Nanobody substitutions against an allophanate hydrolase C-terminal domain-containing protein

A tyrosine on a helix, just beyond a proline-bearing loop, was the landmark of the site on this target, an allophanate hydrolase C-terminal domain-containing protein. All structures and binding effects described here were computed, and none was tested by experiment.

Target sequence: MFQLAVAGAHLTGLPLNYQLTELGAKLVKTVRTAPVYKMYSLGPKPALIRQPEGTPGGSLELELWEMPIEKVGFFLRDGVKEPLGIGDVLLEEGSVVKGFIGEAYAVAAAPDITHHGGWRAYLAASQK

Starting nanobody: EVQLVESGGGLVQAGGSLRLSCVASGITISSDILAWYRQPPGNERDWVATIDDTGGYYADSVKGRFTVSRDNAKNTLYLQMNSLEPEDTATYYCWDHENVIWGQGTLVTVSS

A model of the two together, with the target as the first chain:
């Protein structure tokens, strides 16, 4: 089994969650990042950016999923698109998991949404 | 102007059927990931179905009863709803993931 942290459109109840469940992925639990990240809105999805050491960040809500390791290549092909990639994400309890991270160039003009604490909370606050 | 416009809602008896339409203007939706959501009275908006280039995908509560499809020539997304139940009562919204836009919604009321 391969564990993956998701931050945006793949969260439970959001439009791309089926890309996980159709590969046999199962929700493990809700987790949060260590307080060293910023989150930006790219429109349809967030970008999670680890901050330099000593620079303030926030703790962002994620979901931890597990999938059959033989299915990971299909998920990378179909579910991970520029300007996002998969890298190491530090969790608040000190462990490291693979998760969605953003390219630095993509957030230069993007709104900083870190203070909402996660994508789901941001979407809820944006409904008007 | 870019917009999505839903239609086809109305009052229907339990066990009945409706077909919802979502017409896009100002954009071409033929290769987009498109979805239907619904918002029951007094509740949050729930995912119903998604269509991509490989097919349709459904929430468990509607699987087997609802079918999502699209007609690229008409730039239109459809939701065929069969065997409707009172708990299907909601305002139904279409969503274009690529362009990050919602339609304005169409009300479906299912009476017992």
């Amino acid at each position: 089994m391969f564990q993956l942290a998701v931050a945006g459109a793949h969260l439970t109840g959001l439009p791309l969650n089926y890309q996980l469940t159709e590969l046999g992925a199962k929700l493990v639990k809700t987790v949060r990042t260590a307080p060293v990240y910023k989150m930006y809105s790219l429109g349809p999805k967030p970008a999670l950016i680890r901050q330099p050491e000593g620079t303030p960040g926030g703790s962002l809500e994620l979901e931890l999923w597990e999938m059959p390791i033989e299915k990971v290549g299909f998920f990378l092909r179909d579910g991970v698109k520029e300007p996002l990639g998969i890298g190491d994400v530090l969790l608040e309890e000190g462990s490291v998991v693979k998760g969605f991270i953003g390219e630095a160039y993509a957030v230069a003009a993007a709104p900083d949404i870190t203070h909402h604490g996660g994508w789901r909370a941001y979407l809820a606050a944006s409904q008007k | 102007e870019v917009q999505l416009v839903e239609s086809g809602g109305g009052l229907v008896q339990a066990g009945g059927s409706l077909r919802l339409s979502c017409v896009a203007s100002g954009i071409t939706i033929s290769s987009d990931i498109l979805a239907w959501y619904r918002q029951p009275p007094g509740n949050e908006r729930d995912w119903v179905a998604t269509i991509d280039d490989t097919g349709g995908y459904y929430a468990d509560s509607v699987k087997g009863r609802f079918t999502v499809s699209r007609d690229n020539a008409k730039n239109t997304l459809y939701l065929q709803m069969n065997s409707l139940e009172p708990e299907d009562t909601a305002t139904y919204y279409c969503w274009d993931h690529e362009n990050v836009i919602w339609g304005q919604g169409t009300l479906v009321t299912v009476s017992s």

Numbering runs sequentially along each chain, without an antibody scheme. The landmark was target Y18, against which lay the nanobody's CDR2 residues T50, D52 and Y57. Binder T50 also hydrogen-bonded to the backbone of target P15, while H97 and V100 in CDR3 met the target loop around P44. Each mutant was made from, and compared with, the best design so far, called the template.

D52P with V100L was predicted to bind far more tightly and became the template. Proline gave up the aspartate's hydrogen bond to target Y18, and the longer leucine left target G43 and P44 for L123, a good nonpolar partner. Binder Y37 traded packing on target P15 for a hydrogen bond to the G13 backbone, binder H97 moved from target L16 to A9, and binder K63 formed a salt bridge with target E22. Neither substitution could be credited alone.

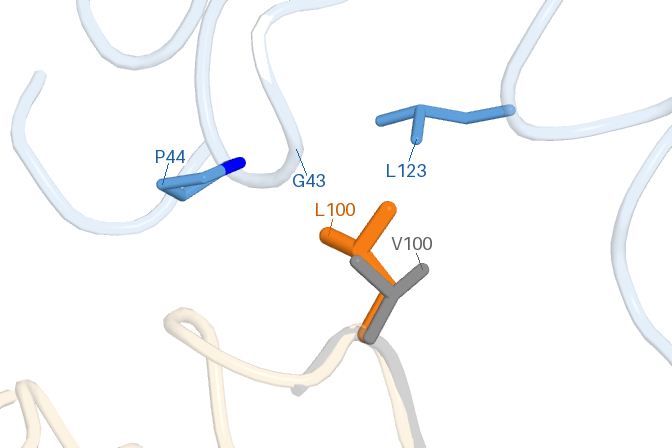
V100L is shown near target G43, P44 and L123, with the old side chain gray, the new one orange and target residues blue. Each close-up shows one of several predicted models, with close polar atoms joined by dashes; the discussion ignores those that don't recur across predictions.

T50N was strongly disfavored by the calculation, and no reliable pose emerged. Threonine had both bonded to the target's P15 backbone and rested against Y18. Asparagine is also polar, but its longer, flat amide probably could not do both jobs in that space.

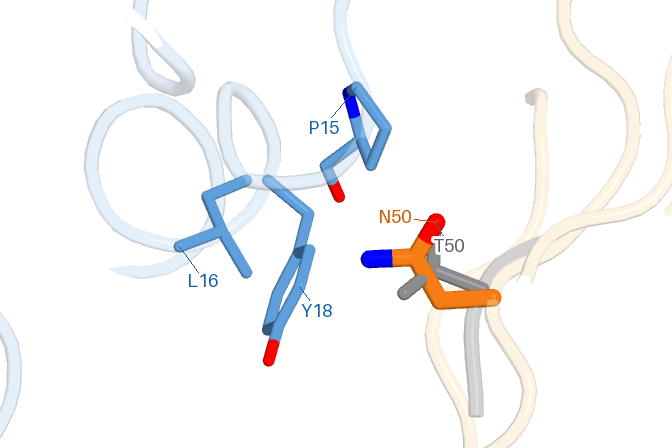
T50N is shown with target P15, L16 and Y18.

The combination I33V, P52K and Y57F outperformed the template in silico and replaced it. Valine in CDR1 kept the contact with target L16, and lysine only grazed target L16, Y18 and Q19. Phenylalanine lay against target Y18 and E22 as tyrosine had, suggesting that the hydroxyl was dispensable. These similar contacts did not explain the gain.

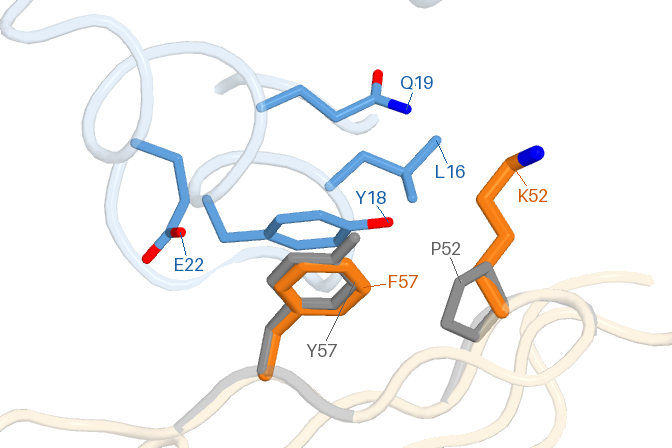
Y57F and P52K are shown with target L16, Y18, Q19 and E22.

E98R was expected to reduce affinity sharply, and the model could not place the binder with confidence. The CDR3 glutamate had only brushed target P44, so lost packing seemed an insufficient explanation. A bulkier, oppositely charged residue may have been unwelcome near target K45.

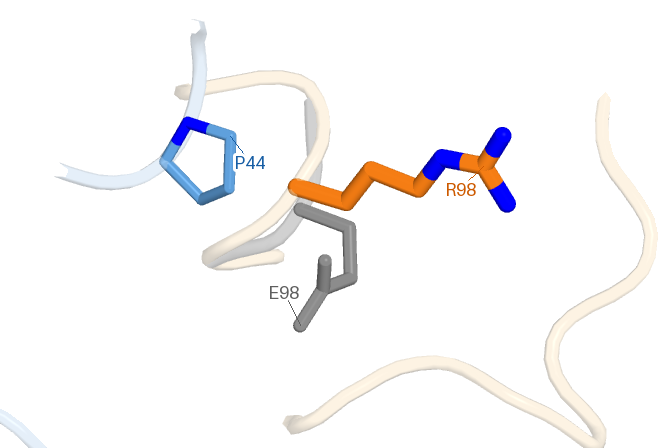
E98R is shown beside target P44.

T50V together with K52Q underperformed badly in silico, leaving no dependable pose. Valine matches threonine's shape but lacks the hydroxyl that could bond to the target's P15 backbone. That was a plausible cause, although the lightly engaged lysine was replaced too.

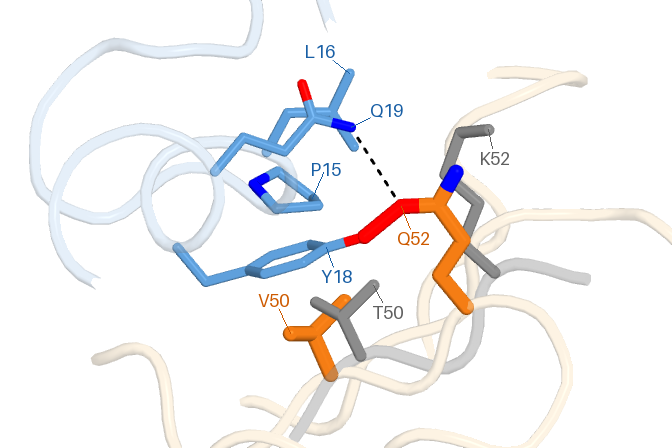
K52Q and T50V are shown with target P15, L16, Y18 and Q19.

Pairing T50S with E98K was expected to hurt greatly, and the pose was again uncertain. Serine keeps the hydroxyl but lacks the methyl group that probably helped threonine fit against target P15 and Y18. Lysine again reversed the charge at binder position 98, so either substitution could have been responsible.

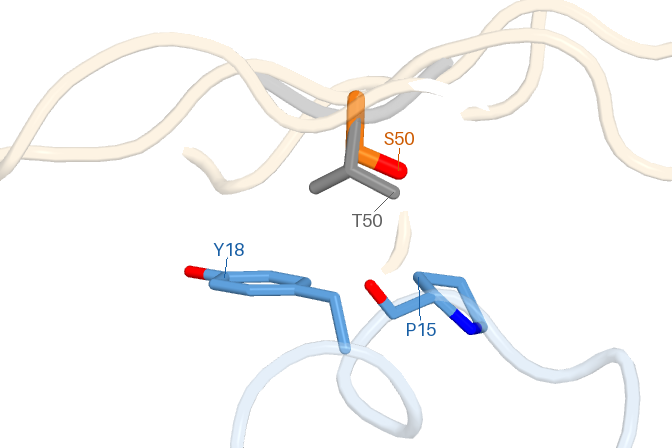
T50S is shown with target P15 and Y18.

H97I was predicted to bind far more weakly, with no convincing complex. Histidine had nestled against target A9, P15 and P44 while hydrogen-bonding to the P44 backbone. Isoleucine offers neither a flat ring nor a polar side chain, which suggested that nonpolar bulk was not enough here.

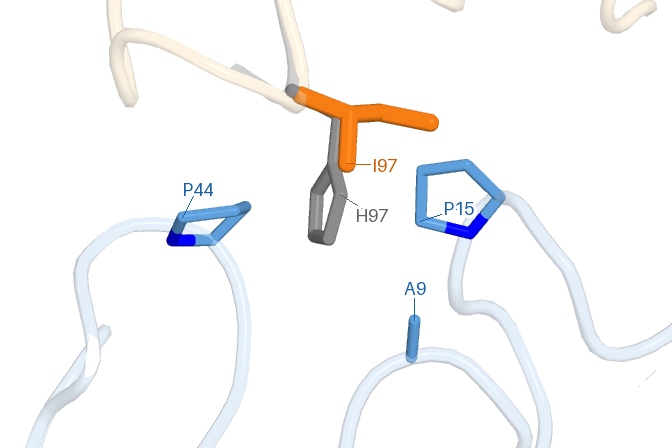
H97I is shown with target A9, P15 and P44.

The calculation heavily disfavored K52R, F57I and W95T in combination and settled on no pose. The mutant lost the ring lying on target Y18 and E22, along with a CDR3 tryptophan that skimmed target P15 and Q127, and it enlarged the side chain at position 52. Their separate effects were unresolved.

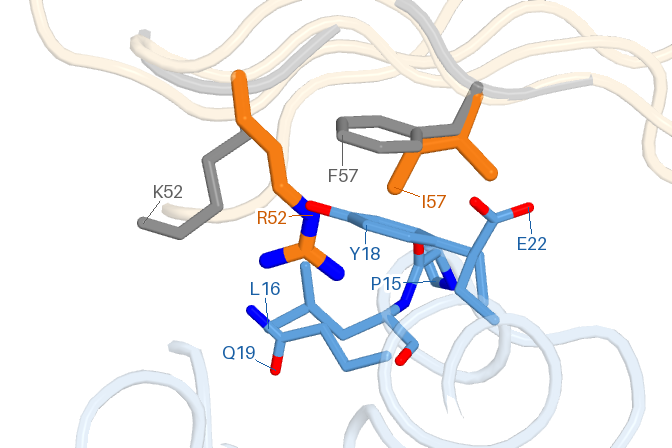
K52R and F57I are shown with target P15, L16, Y18, Q19 and E22.

F57H was expected to enhance affinity and was carried forward as the template. Histidine preserved the packing on target Y18 and E22 and added a hydrogen bond to E22. With only one substitution, the inference was fairly direct: a ring that could also donate to the carboxylate suited this mixed aromatic and acidic surface.

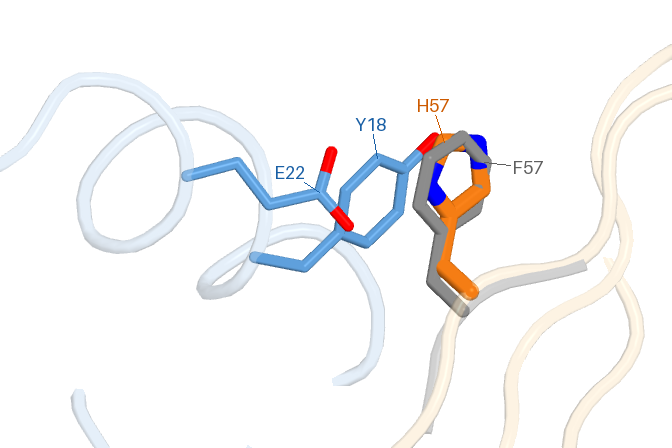
F57H is shown with target Y18 and E22.

E98R, L100F and I101P together underperformed by a wide margin in silico and gave no trustworthy pose. E98R had already been damaging alone in the previous template. Phenylalanine might also have crowded target L123, and proline might have bent CDR3, although binder I101 had made no consistent target contact.

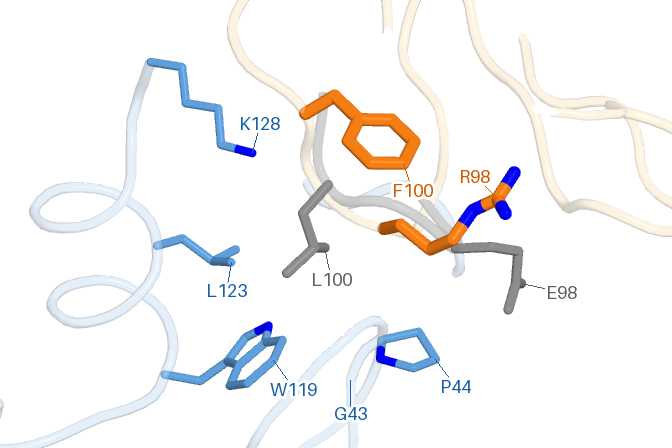
L100F and E98R are shown with target G43, P44, W119, L123 and K128.

K52R with L100V was expected to reduce affinity greatly. Arginine exchanged the lysine's packing on target L16 for a hydrogen bond to Y18, while valine lost target L123 and merely grazed G43 and P44. Binder A35 and T50 also stopped packing on target P15, and binder H97 left A9. A new hydrogen bond apparently did not repay so much lost packing.

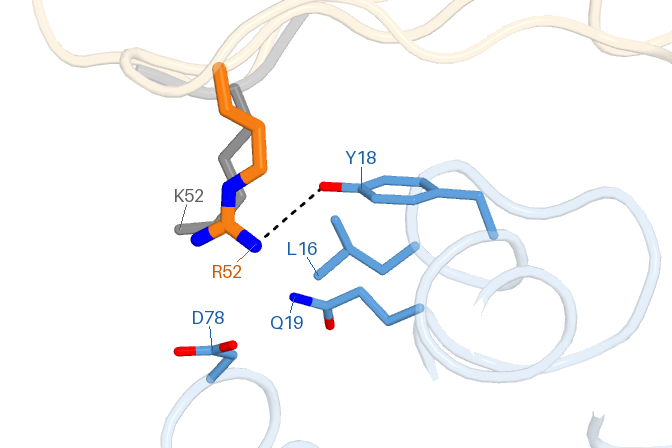
K52R is shown with target L16, Y18, Q19 and D78.

H57R combined with L100S was predicted to bind much more weakly, and its pose was unresolved. Arginine could in principle pair with target E22, but it replaced the ring resting on Y18. Small, polar serine was also an unlikely partner for target L123.

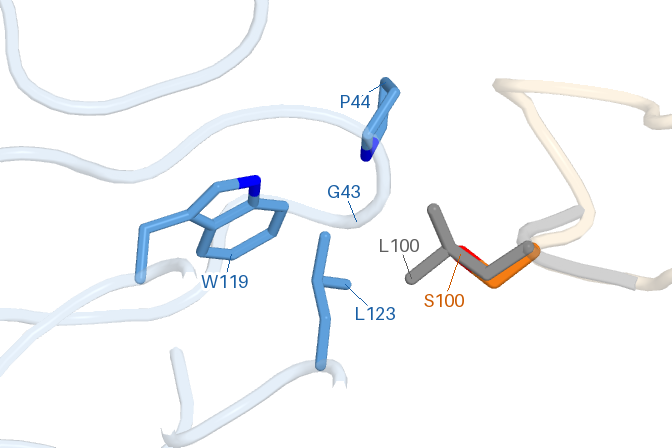
L100S is shown with target G43, P44, W119 and L123.

H97N was disfavored by the calculation. Asparagine hydrogen-bonded to target K45, giving up the histidine's packing on target A9, P15 and P44 and its bond to the P44 backbone. The binder shifted, bringing its W95 against target P15. Taken with H97I, this suggested that the position needed ring shape and polarity together.

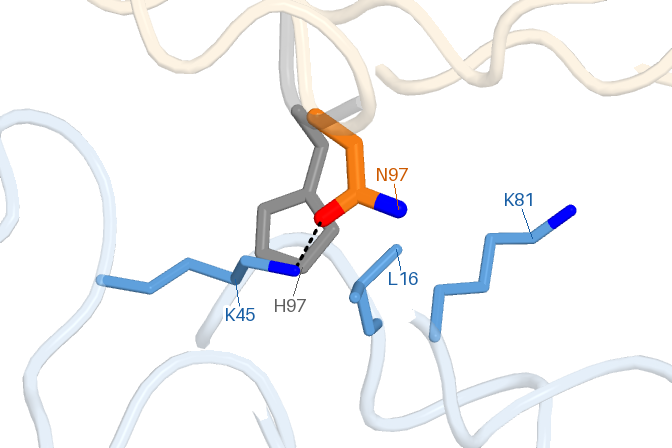
H97N is shown with target L16, K45 and K81.

The set V33F, T50G and E98D was expected to hurt severely and yielded no credible pose. Glycine removed the side chain that gripped target P15 and Y18, phenylalanine added bulk where valine had just reached target P15 and L16, and aspartate shortened the side chain resting on target P44. No single cause could be isolated.

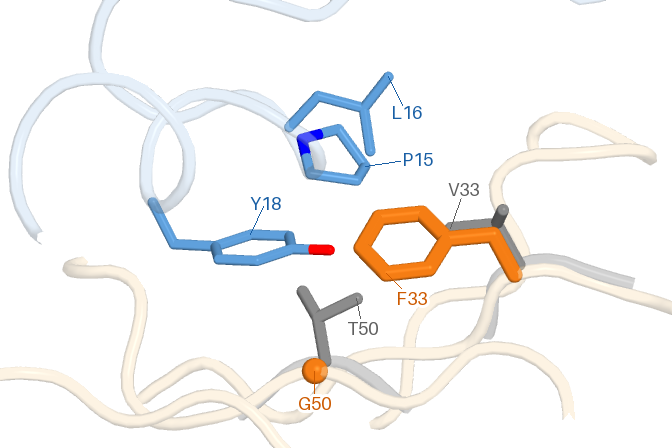
V33F and T50G are shown with target P15, L16 and Y18.

E98D with L100V underperformed in silico. Aspartate kept the charge but scarcely reached target P44, and valine withdrew from target L123 to G43 and P44. Binder A35 and T50 lost their packing on target P15, and binder W47 left Y18. As in the earlier L100V mutant, shortening this side chain coincided with a looser fit at P15.

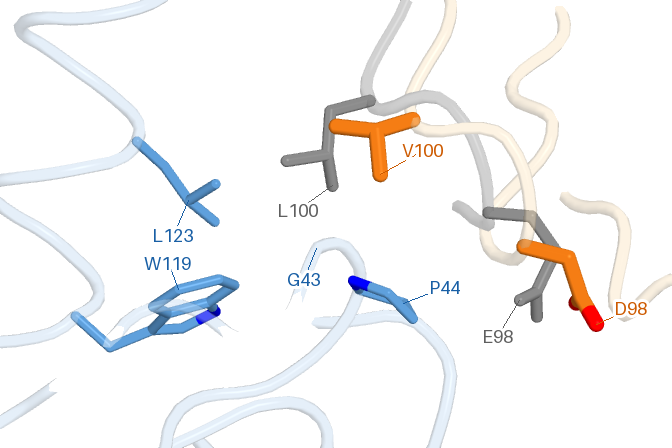
L100V and E98D are shown with target G43, P44, W119 and L123.

T50L, W95L and E98D were jointly predicted to bind far more weakly. In a shifted pose, binder L50 still lay on target P15 and Y18 but made no backbone hydrogen bond, and binder Y37 lost its bond to target G13. Binder L95 reached target P44, and binder D98 formed a salt bridge with target K81. These new contacts apparently could not make up for the original anchoring.

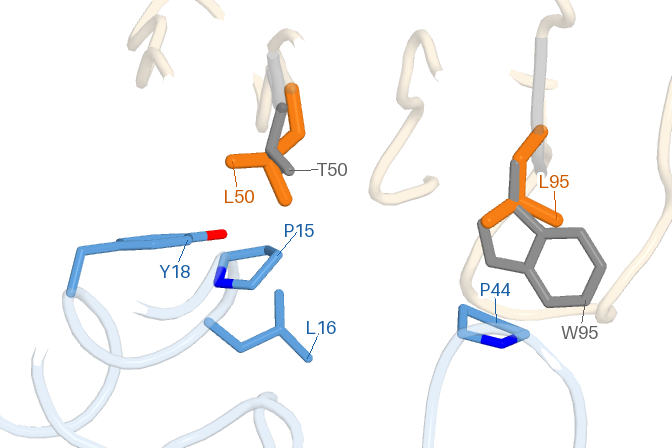
T50L and W95L are shown with target P15, L16, Y18 and P44.

H57M plus E98L was strongly disfavored by the calculation, which found no secure pose. Methionine lacked the histidine's ring and its means of bonding to target E22, while leucine removed the charge beside target P44. Either loss may have mattered.

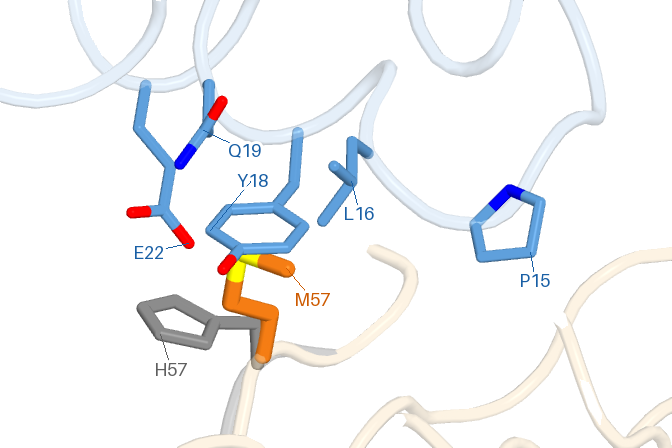
H57M is shown with target P15, L16, Y18, Q19 and E22.

H97N with E98D was expected to reduce affinity. Asparagine retained contact with target P15 but lost A9 and P44, including the backbone bond, and aspartate only skimmed target G43 and P44. Binder L100 gained contact with target W119, yet the outcome resembled that of H97N alone.

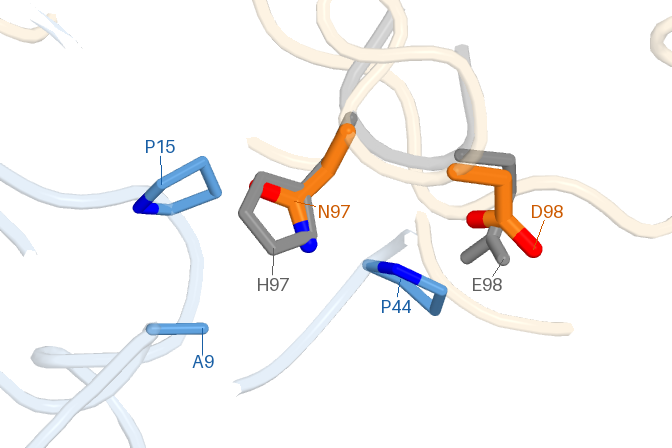
H97N and E98D are shown with target A9, P15 and P44.

T50I, K52R and H57P together underperformed severely in silico, with no reliable pose. All lay in CDR2, where they removed the side chains bonding to target P15 and E22 and replaced the lysine resting on target L16. Proline may also have strained the binder's backbone.

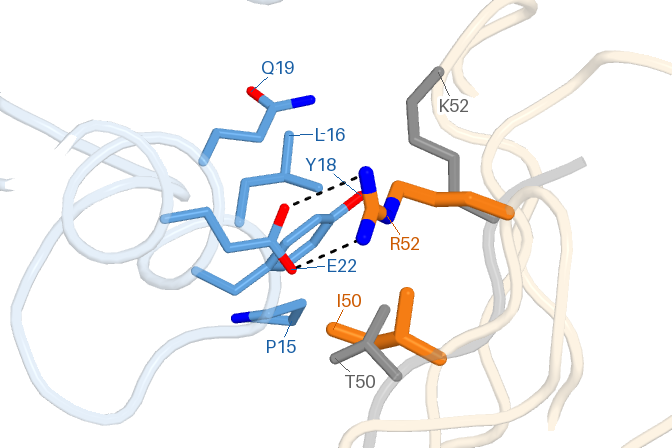
T50I and K52R are shown with target P15, L16, Y18, Q19 and E22.

The best design overall was therefore the template established by F57H. It differed from the start by I33V, D52K, Y57H and V100L, had a confidently modeled interface, and was predicted to bind far more tightly.

Final nanobody: EVQLVESGGGLVQAGGSLRLSCVASGITISSDVLAWYRQPPGNERDWVATIKDTGGHYADSVKGRFTVSRDNAKNTLYLQMNSLEPEDTATYYCWDHENLIWGQGTLVTVSS

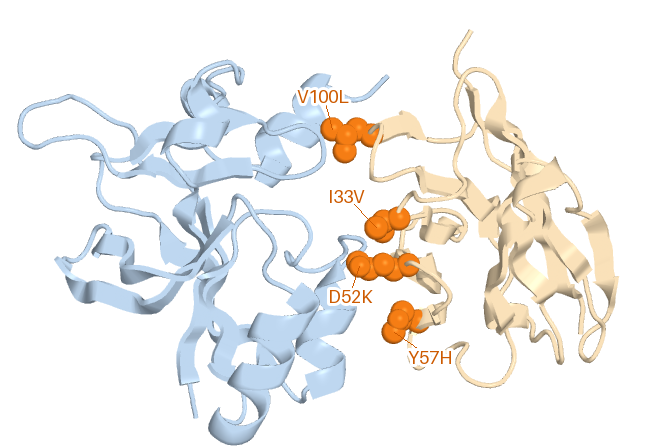
The final complex is shown with the target pale blue, the binder pale orange and the side chains that differ from the start as orange spheres.

The predictions favored a binder that fitted closely around target P15 and Y18 and hydrogen-bonded to the neighboring loop backbones. Binder position 50 was best served by threonine, compact and hydroxyl-bearing, and position 97 by histidine, which packed on target A9, P15 and P44 while bonding to the P44 backbone. Position 57 favored a ring on target Y18, preferably one able to donate a hydrogen bond to E22. Leucine at binder position 100 reached target L123 and lysine at 52 rested on L16, though neither was tested alone. Binder A35, Y37, W47 and W102 supported the interface at target P15, G13, Y18 and Q127, respectively.

The calculations argued against replacing binder T50 or H97 and against arginine in place of E98. With less certainty, because the substitutions came in combinations, they also disfavored other replacements of E98, losing the ring at 57, shortening L100 and placing arginine at 52. A new hydrogen bond or salt bridge did not rescue the predicted affinity when the established contacts around target P15 were disturbed.